Designing a minibinder against ribosomal protein bL17

The target was bL17, a protein of the large ribosomal subunit, from Actinomycetes. Its site combined helical surfaces, where small hydrophobic residues lay among lysines and glutamines, with neighbouring loops.

Target sequence: MPTPKKGPRLGGSASQQKHLLSNMAASLIEHGAIKTTDAKAKVLRPYIEKIITKAKAGTVADRRAVLKLIPHKDVVAYLFDELAPKFENREGGYTRIIKLENRSGDNAPMSQISLVLEETVTSEANRATRAAASKQAEEAKAEEAEATEAEAEETTEEK

Starting binder, with 65 residues and three helices: DYYPPMYWFDMIDIAYRLKDEELFLMLLEKMRRDMEINGETDFSRAVYRVILELYLEVRAENENQ

Predicted complex (target, then binder):
Amino acid sequence: MPTPKKGPRLGGSASQQKHLLSNMAASLIEHGAIKTTDAKAKVLRPYIEKIITKAKAGTVADRRAVLKLIPHKDVVAYLFDELAPKFENREGGYTRIIKLENRSGDNAPMSQISLVLEETVTSEANRATRAAASKQAEEAKAEEAEATEAEAEETTEEK
Amino acid sequence: DYYPPMYWFDMIDIAYRLKDEELFLMLLEKMRRDMEINGETDFSRAVYRVILELYLEVRAENENQ
Repeated sequence: MPTPKKGPRLGGSASQQKHLLSNMAASLIEHGAIKTTDAKAKVLRPYIEKIITKAKAGTVADRRAVLKLIPHKDVVAYLFDELAPKFENREGGYTRIIKLENRSGDNAPMSQISLVLEETVTSEANRATRAAASKQAEEAKAEEAEATEAEAEETTEEK
Repeated sequence: DYYPPMYWFDMIDIAYRLKDEELFLMLLEKMRRDMEINGETDFSRAVYRVILELYLEVRAENENQ
């Protein structure tokens, strides 16, 4: 009995599919919400919820598994150390999709997918503090980058 | 020849923008064939579900016109 001939997957390899999903997942974790097409948001949802489930479990094996899915060490650390505790009281439903107005240029169906985080006074305060620190760090990096760029160019040329 | 993972999203967006029921049905068949030949992934299952969901939405919308 002949078996069907296997060929390349329509719409990329399994590895390429994971790469696409991991980039979207990393962006969602890092920013807490992303705006994208309705189709992308709906495809991303089961992927990110599986990752959050692993982060809630929090084992070394889970962290390694998530790192293979999202190869951004700082994003994964943020997820496991900062975000995962906020999901402790939930068993599923870690994301919310809100339909937005279609994009005016191409009329694409748009949605916002966001992490459903339990809001507490402490959690809200920590978020505000981190946002302020991140803004200050970006401003400092811009100033340092300008000065460092001049010195780095001189040093790089000597090497 | 080569179709990146974005192929599915691009085609879904086109089908939805045009309210093209036939394009949705073609995409369902292509994904079903791909899963039959190459096996299912979390990606392919999620994409298939989304194609079907949006097809039904568009079909219902077209029937009301």

Every structure and binding outcome here was computed rather than measured. Initially, binder Phe9 lay against target Leu20, Ala39, Lys40 and Val43, while the binder's third helix ran past target Lys42 and Val43. This design was the first running best.

1. When Met6Glu, Met11Gln and Ala46Ser were introduced, predicted binding improved. Glu6 traded methionine's packing against target Leu20 and Lys40 for a salt bridge to Lys40. Ser46 still touched target Val43, and added a hydrogen bond to its backbone. Position 11 made no lasting contact either way. The binder shifted, and its Tyr3 left the target's Leu10–Gly12 loop. All three changes were carried forward, with no way to divide the credit.

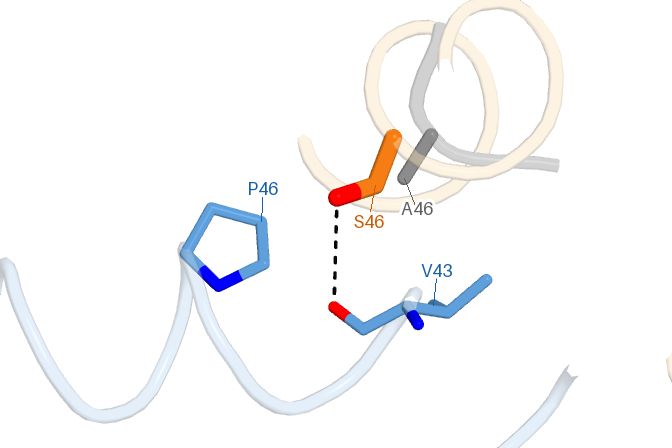
Ala46Ser beside target Val43 and Pro46, with the old side chain gray, the new one orange and target residues blue. The close-ups each come from a single predicted structure, whose polar contacts are dashed; the discussion ignores those that don't recur across predictions.

2. Introducing Tyr2Glu and Asp13His sharply lowered predicted affinity. Binder Tyr2, in the opening loop, had lacked a stable contact, and Asp13, in helix 1, had only grazed target Thr37, Ala39 and Pro109. The variant could not be placed reliably, and those sparse contacts did not explain the loss.

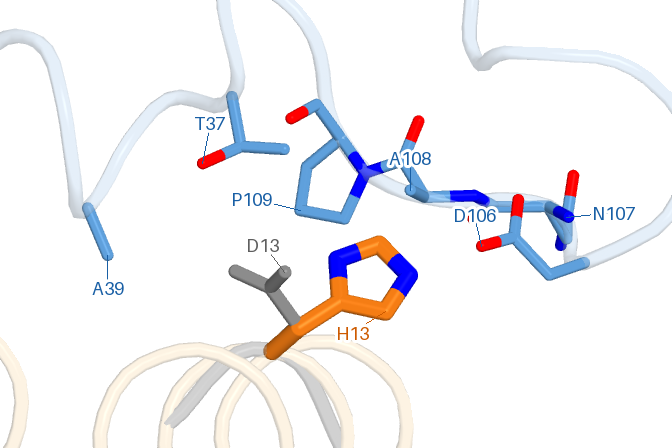
Asp13His overlaid on the earlier pose, near target Thr37, Ala39 and Pro109.

3. The Phe9Tyr, Asp13Met and Ser46Leu variant's computed affinity decreased greatly, and its position was uncertain. Tyrosine added a hydroxyl where binder Phe9 had met a largely nonpolar patch, while leucine removed the hydroxyl beside target Val43. Either might have hurt, as might losing the charge at binder position 13.

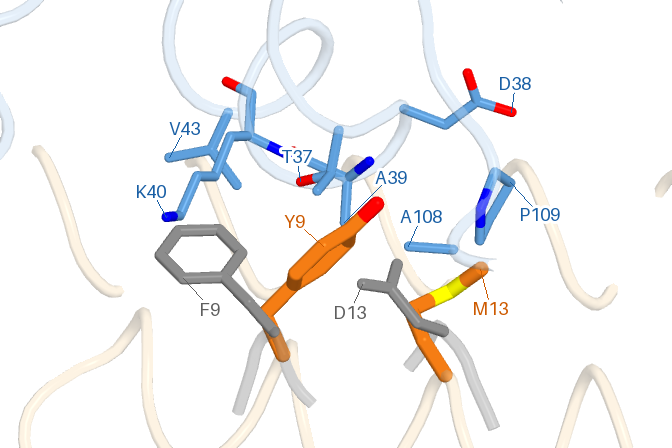
Phe9Tyr and Asp13Met overlaid on the earlier pose, near target Ala39, Lys40, Val43 and Pro109.

4. Once the binder took on Pro5Thr and Phe43Leu, its modelled engagement was impaired. Pro5, at the start of helix 1, had rested on target Gln16 and Gln17, whereas Thr5 met target Leu10 in a shifted pose. Leu43 retained the contacts with target Gln17 and Leu21. Binder Phe9 lost its packing against target Leu20, and binder Ser46 against target Val43, which new contacts with Leu10 apparently did not offset.

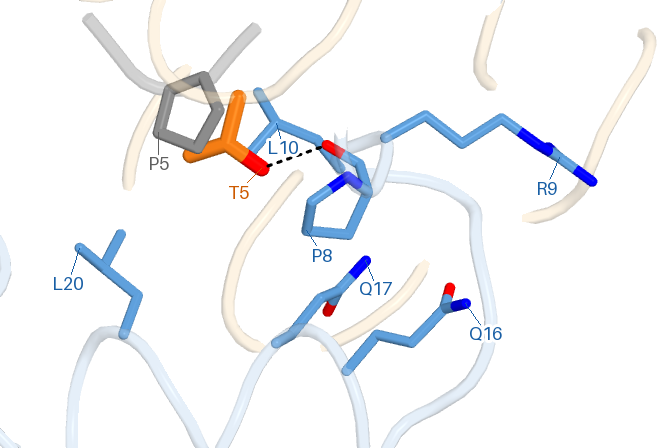
Pro5Thr with target Leu10, Gln16, Gln17 and Leu20.

5. Against the target, Glu6Asp, Phe9Leu and Arg59Lys made for a worse predicted binder. No dependable arrangement emerged. The shorter Asp6 may have reached target Lys40 less easily, and leucine may have covered less of the patch around target Leu20 and Val43 than an aromatic ring. Binder Arg59 had made no lasting contact.

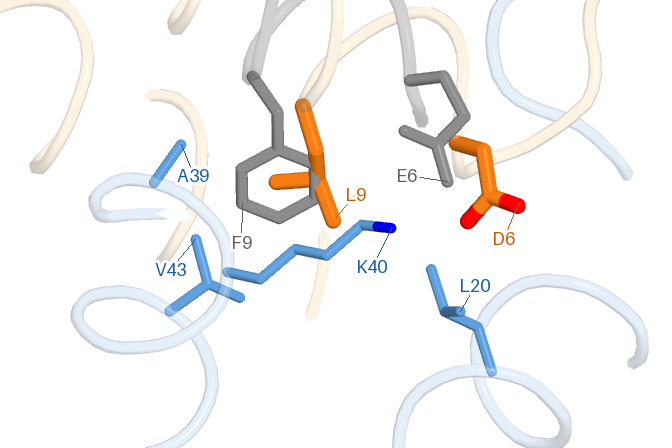
Phe9Leu and Glu6Asp with target Leu20, Ala39, Lys40 and Val43.

6. When Ile14Arg and Leu54Lys entered the running best, predicted binding improved greatly. Leu54, in helix 3, had only brushed target Lys42. Lys54 formed a salt bridge with target Asp38 and lay against Ala39, as suits a hydrocarbon stem with a charged tip. This plausibly outweighed the nearby positive charge of target Lys42 and the loss of binder Glu6's salt bridge. Position 14 had no stable contact before or after, though an indirect contribution remained possible. Both changes were kept.

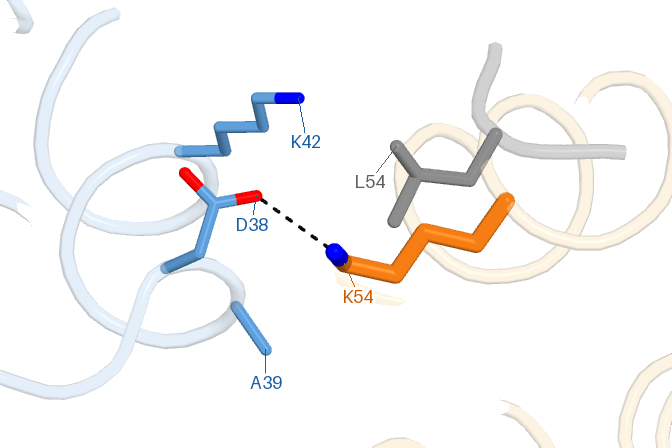
Leu54Lys with target Asp38, Ala39 and Lys42.

7. Introducing Pro4Asp and Tyr7Phe lowered expected affinity steeply, leaving the binding mode unresolved. Binder Pro4 had lightly touched target Gly11 and Gly12, and binder Tyr7 had no regular partner. Proline restricts the backbone, so its removal may have loosened the opening loop.

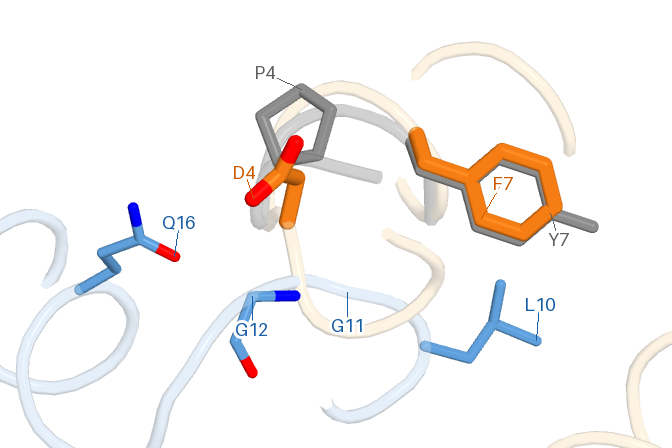
Pro4Asp and Tyr7Phe overlaid on the earlier pose, near target Leu10, Gly11 and Gly12.

8. The Tyr3Phe and Asp34Ser variant's predicted affinity fell greatly, with no trustworthy placement. In the running best, binder Tyr3 again lay against target Leu10, with backbone hydrogen bonds to Gly11 and Gly12. Binder Asp34, in helix 2, hydrogen-bonded to Leu10's backbone. Phenylalanine could in principle preserve backbone bonds, so the missing hydroxyl or serine's shorter reach may have mattered.

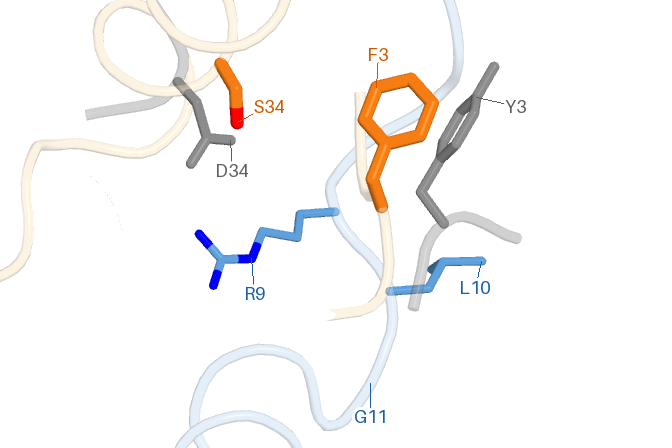
Tyr3Phe and Asp34Ser with target Arg9, Leu10 and Gly11.

9. With Pro4Ala and Glu6Asp, the binder's computed engagement was severely impaired, and its orientation was unclear. Pro4 had only skimmed target Gly11 and Gly12, and Glu6 by then only target Leu20. Such light contacts did not account for the decline.

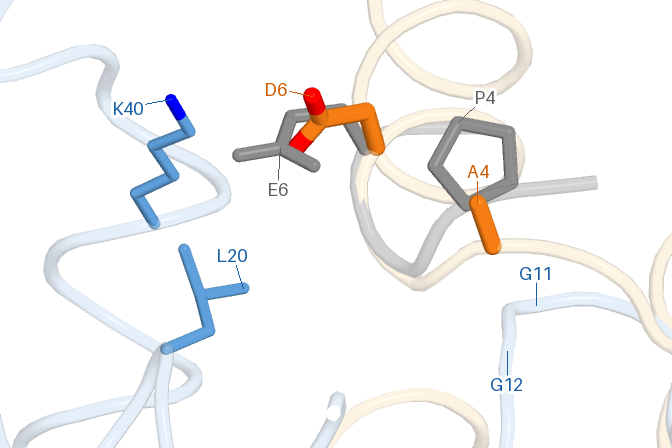
Pro4Ala and Glu6Asp overlaid on the earlier pose, near target Gly11, Gly12, Leu20 and Lys40.

10. Trp8Gly and Asn38Trp made for a much worse binder in the prediction, without a reliable fit. Binder Trp8 had covered target Leu10 and Gly11, while binder Asn38 had grazed target Arg9. Glycine removed a broad ring and probably weakened helix 1, and the new tryptophan may have crowded the target loop.

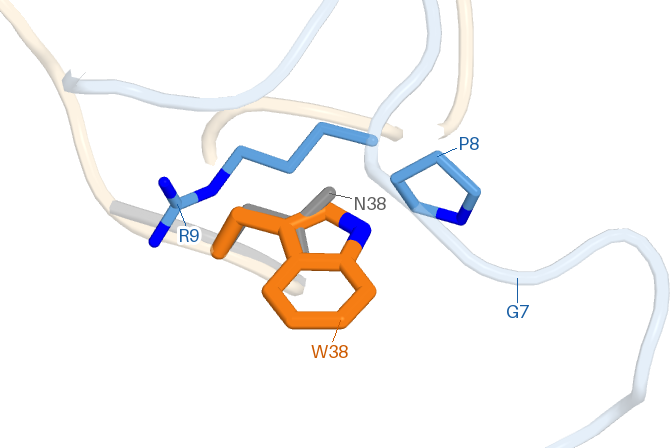
Asn38Trp overlaid on the earlier pose, near target Gly7, Pro8 and Arg9.

11. When Asp34Ser and Lys54Asn were introduced, modelled binding declined sharply, and the complex became uncertain. Neutral asparagine could not reproduce lysine's salt bridge to target Asp38. However, Asp34Ser also put a hydrogen bond to target Leu10 at risk, so this did not isolate the value of binder Lys54.

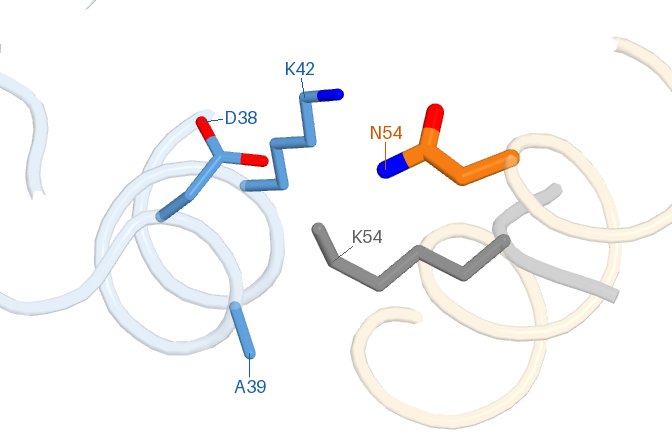
Lys54Asn overlaid on the earlier pose, near target Asp38, Ala39 and Lys42.

12. Introducing Phe9Tyr and Asp42Gln greatly reduced predicted affinity and left the docking in doubt. Glutamine lacked the charge that had paired binder Asp42, in helix 3, with target Lys50. Tyrosine again brought a polar group to the ring that had faced target Leu20 and Val43, possibly with no partner for it.

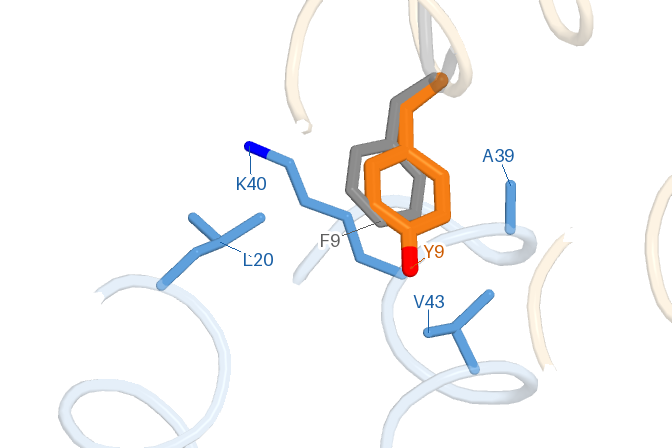
Phe9Tyr overlaid on the earlier pose, near target Leu20, Ala39, Lys40 and Val43.

13. The Pro5Ser and Asp34Met variant's expected affinity decreased steeply, with no well-defined complex. Binder Pro5 had nestled against target Gly11, Gly12, Gln16 and Gln17. Serine offered less rigidity and nonpolar surface, while methionine was a poor substitute for aspartate's hydrogen bonding to target Leu10. Either could have contributed.

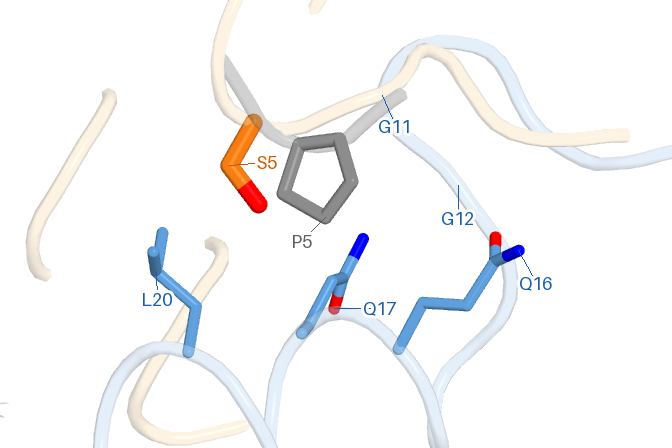
Pro5Ser overlaid on the earlier pose, near target Gly11, Gly12, Gln16 and Gln17.

14. After the binder took on Pro4Asp, Phe9Met and Arg17Lys, its predicted engagement was greatly impaired, and it could not be positioned with confidence. Flexible methionine may have fitted around target Ala39 and Val43 less well than a flat ring. The loop proline was also gone, as was binder Arg17, which had brushed target Asp106 and Asn107.

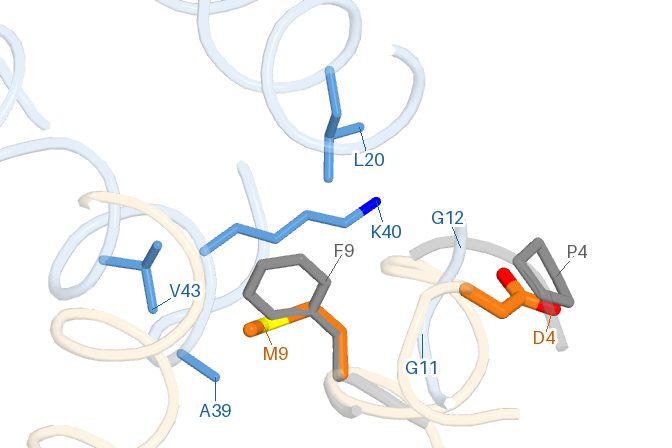
Phe9Met and Pro4Asp overlaid on the earlier pose, near target Gly11, Gly12, Leu20 and Val43.

15. Against the target, Val47Met and Leu56Glu made for a better predicted binder. Met47 touched target Val43 as valine had, perhaps fitting more closely with its longer, flexible chain. Position 56, also in helix 3, made no lasting contact with either side chain, and glutamate may have suited the solvent. Binder Tyr2 gained packing and a hydrogen bond with target Gln16, while binder Ile12 lost contact with target Ala39. Both changes were carried forward.

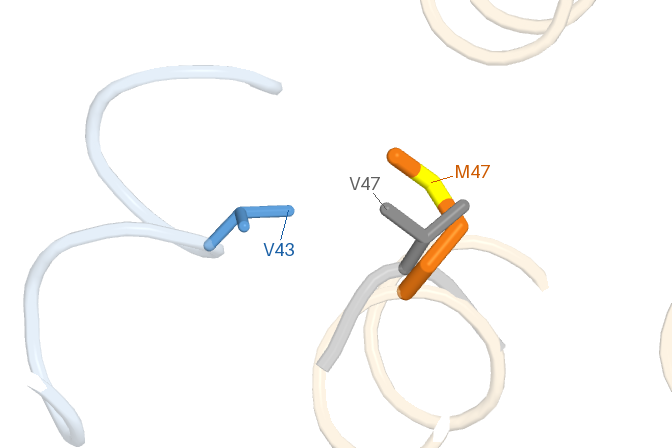
Val47Met with target Val43.

16. When Asp42Phe and Ser46Leu were introduced, computed binding declined greatly. Phe42 lay against target Tyr47 and Lys50, and Leu46 against target Val43, Pro46 and Tyr47. Yet the salt bridge to Lys50 and the hydrogen bond to Val43 disappeared, and binder Phe43 lost contact with target Val43. Extra hydrophobic packing apparently could not replace those interactions.

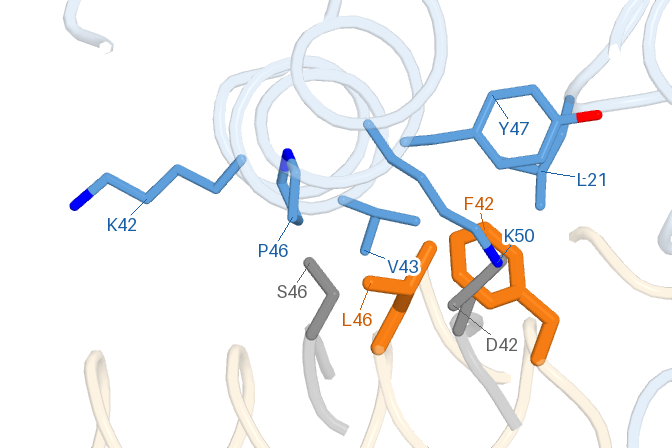
Ser46Leu and Asp42Phe with target Val43, Pro46, Tyr47 and Lys50.

The overall best came from trial 15 and was predicted to bind far better than the start. It carried Met6Glu, Met11Gln, Ile14Arg, Ala46Ser, Val47Met, Leu54Lys and Leu56Glu.

Final sequence: DYYPPEYWFDQIDRAYRLKDEELFLMLLEKMRRDMEINGETDFSRSMYRVILEKYEEVRAENENQ

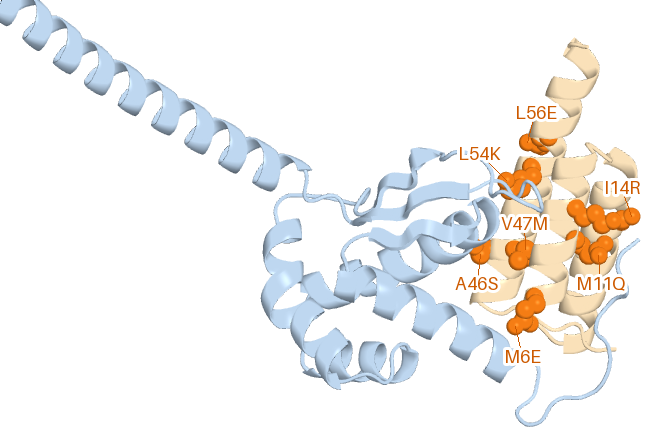
The final complex, with the target pale blue, the binder pale orange and side chains that differ from the start as orange spheres.

For this target, the predictions favored a hydrophobic centre around its Val43, supplied by binder Phe9, Phe43, Met47 and Val50. Around it they favored matched polar groups on the binder: an acid at 42 for target Lys50, a small hydrogen-bond donor at 46 for the backbone of target Val43, and lysine at 54 for target Asp38. Binder Glu53, never varied, paired with target Lys42, while binder Tyr2 and Pro5 met target Gln16.

The predictions disfavored variants that replaced binder Phe9, Pro4, Pro5 or Asp34, or put bulky hydrophobic side chains at 42 and 46. Because changes always came in groups, each preference for a single position remained an inference.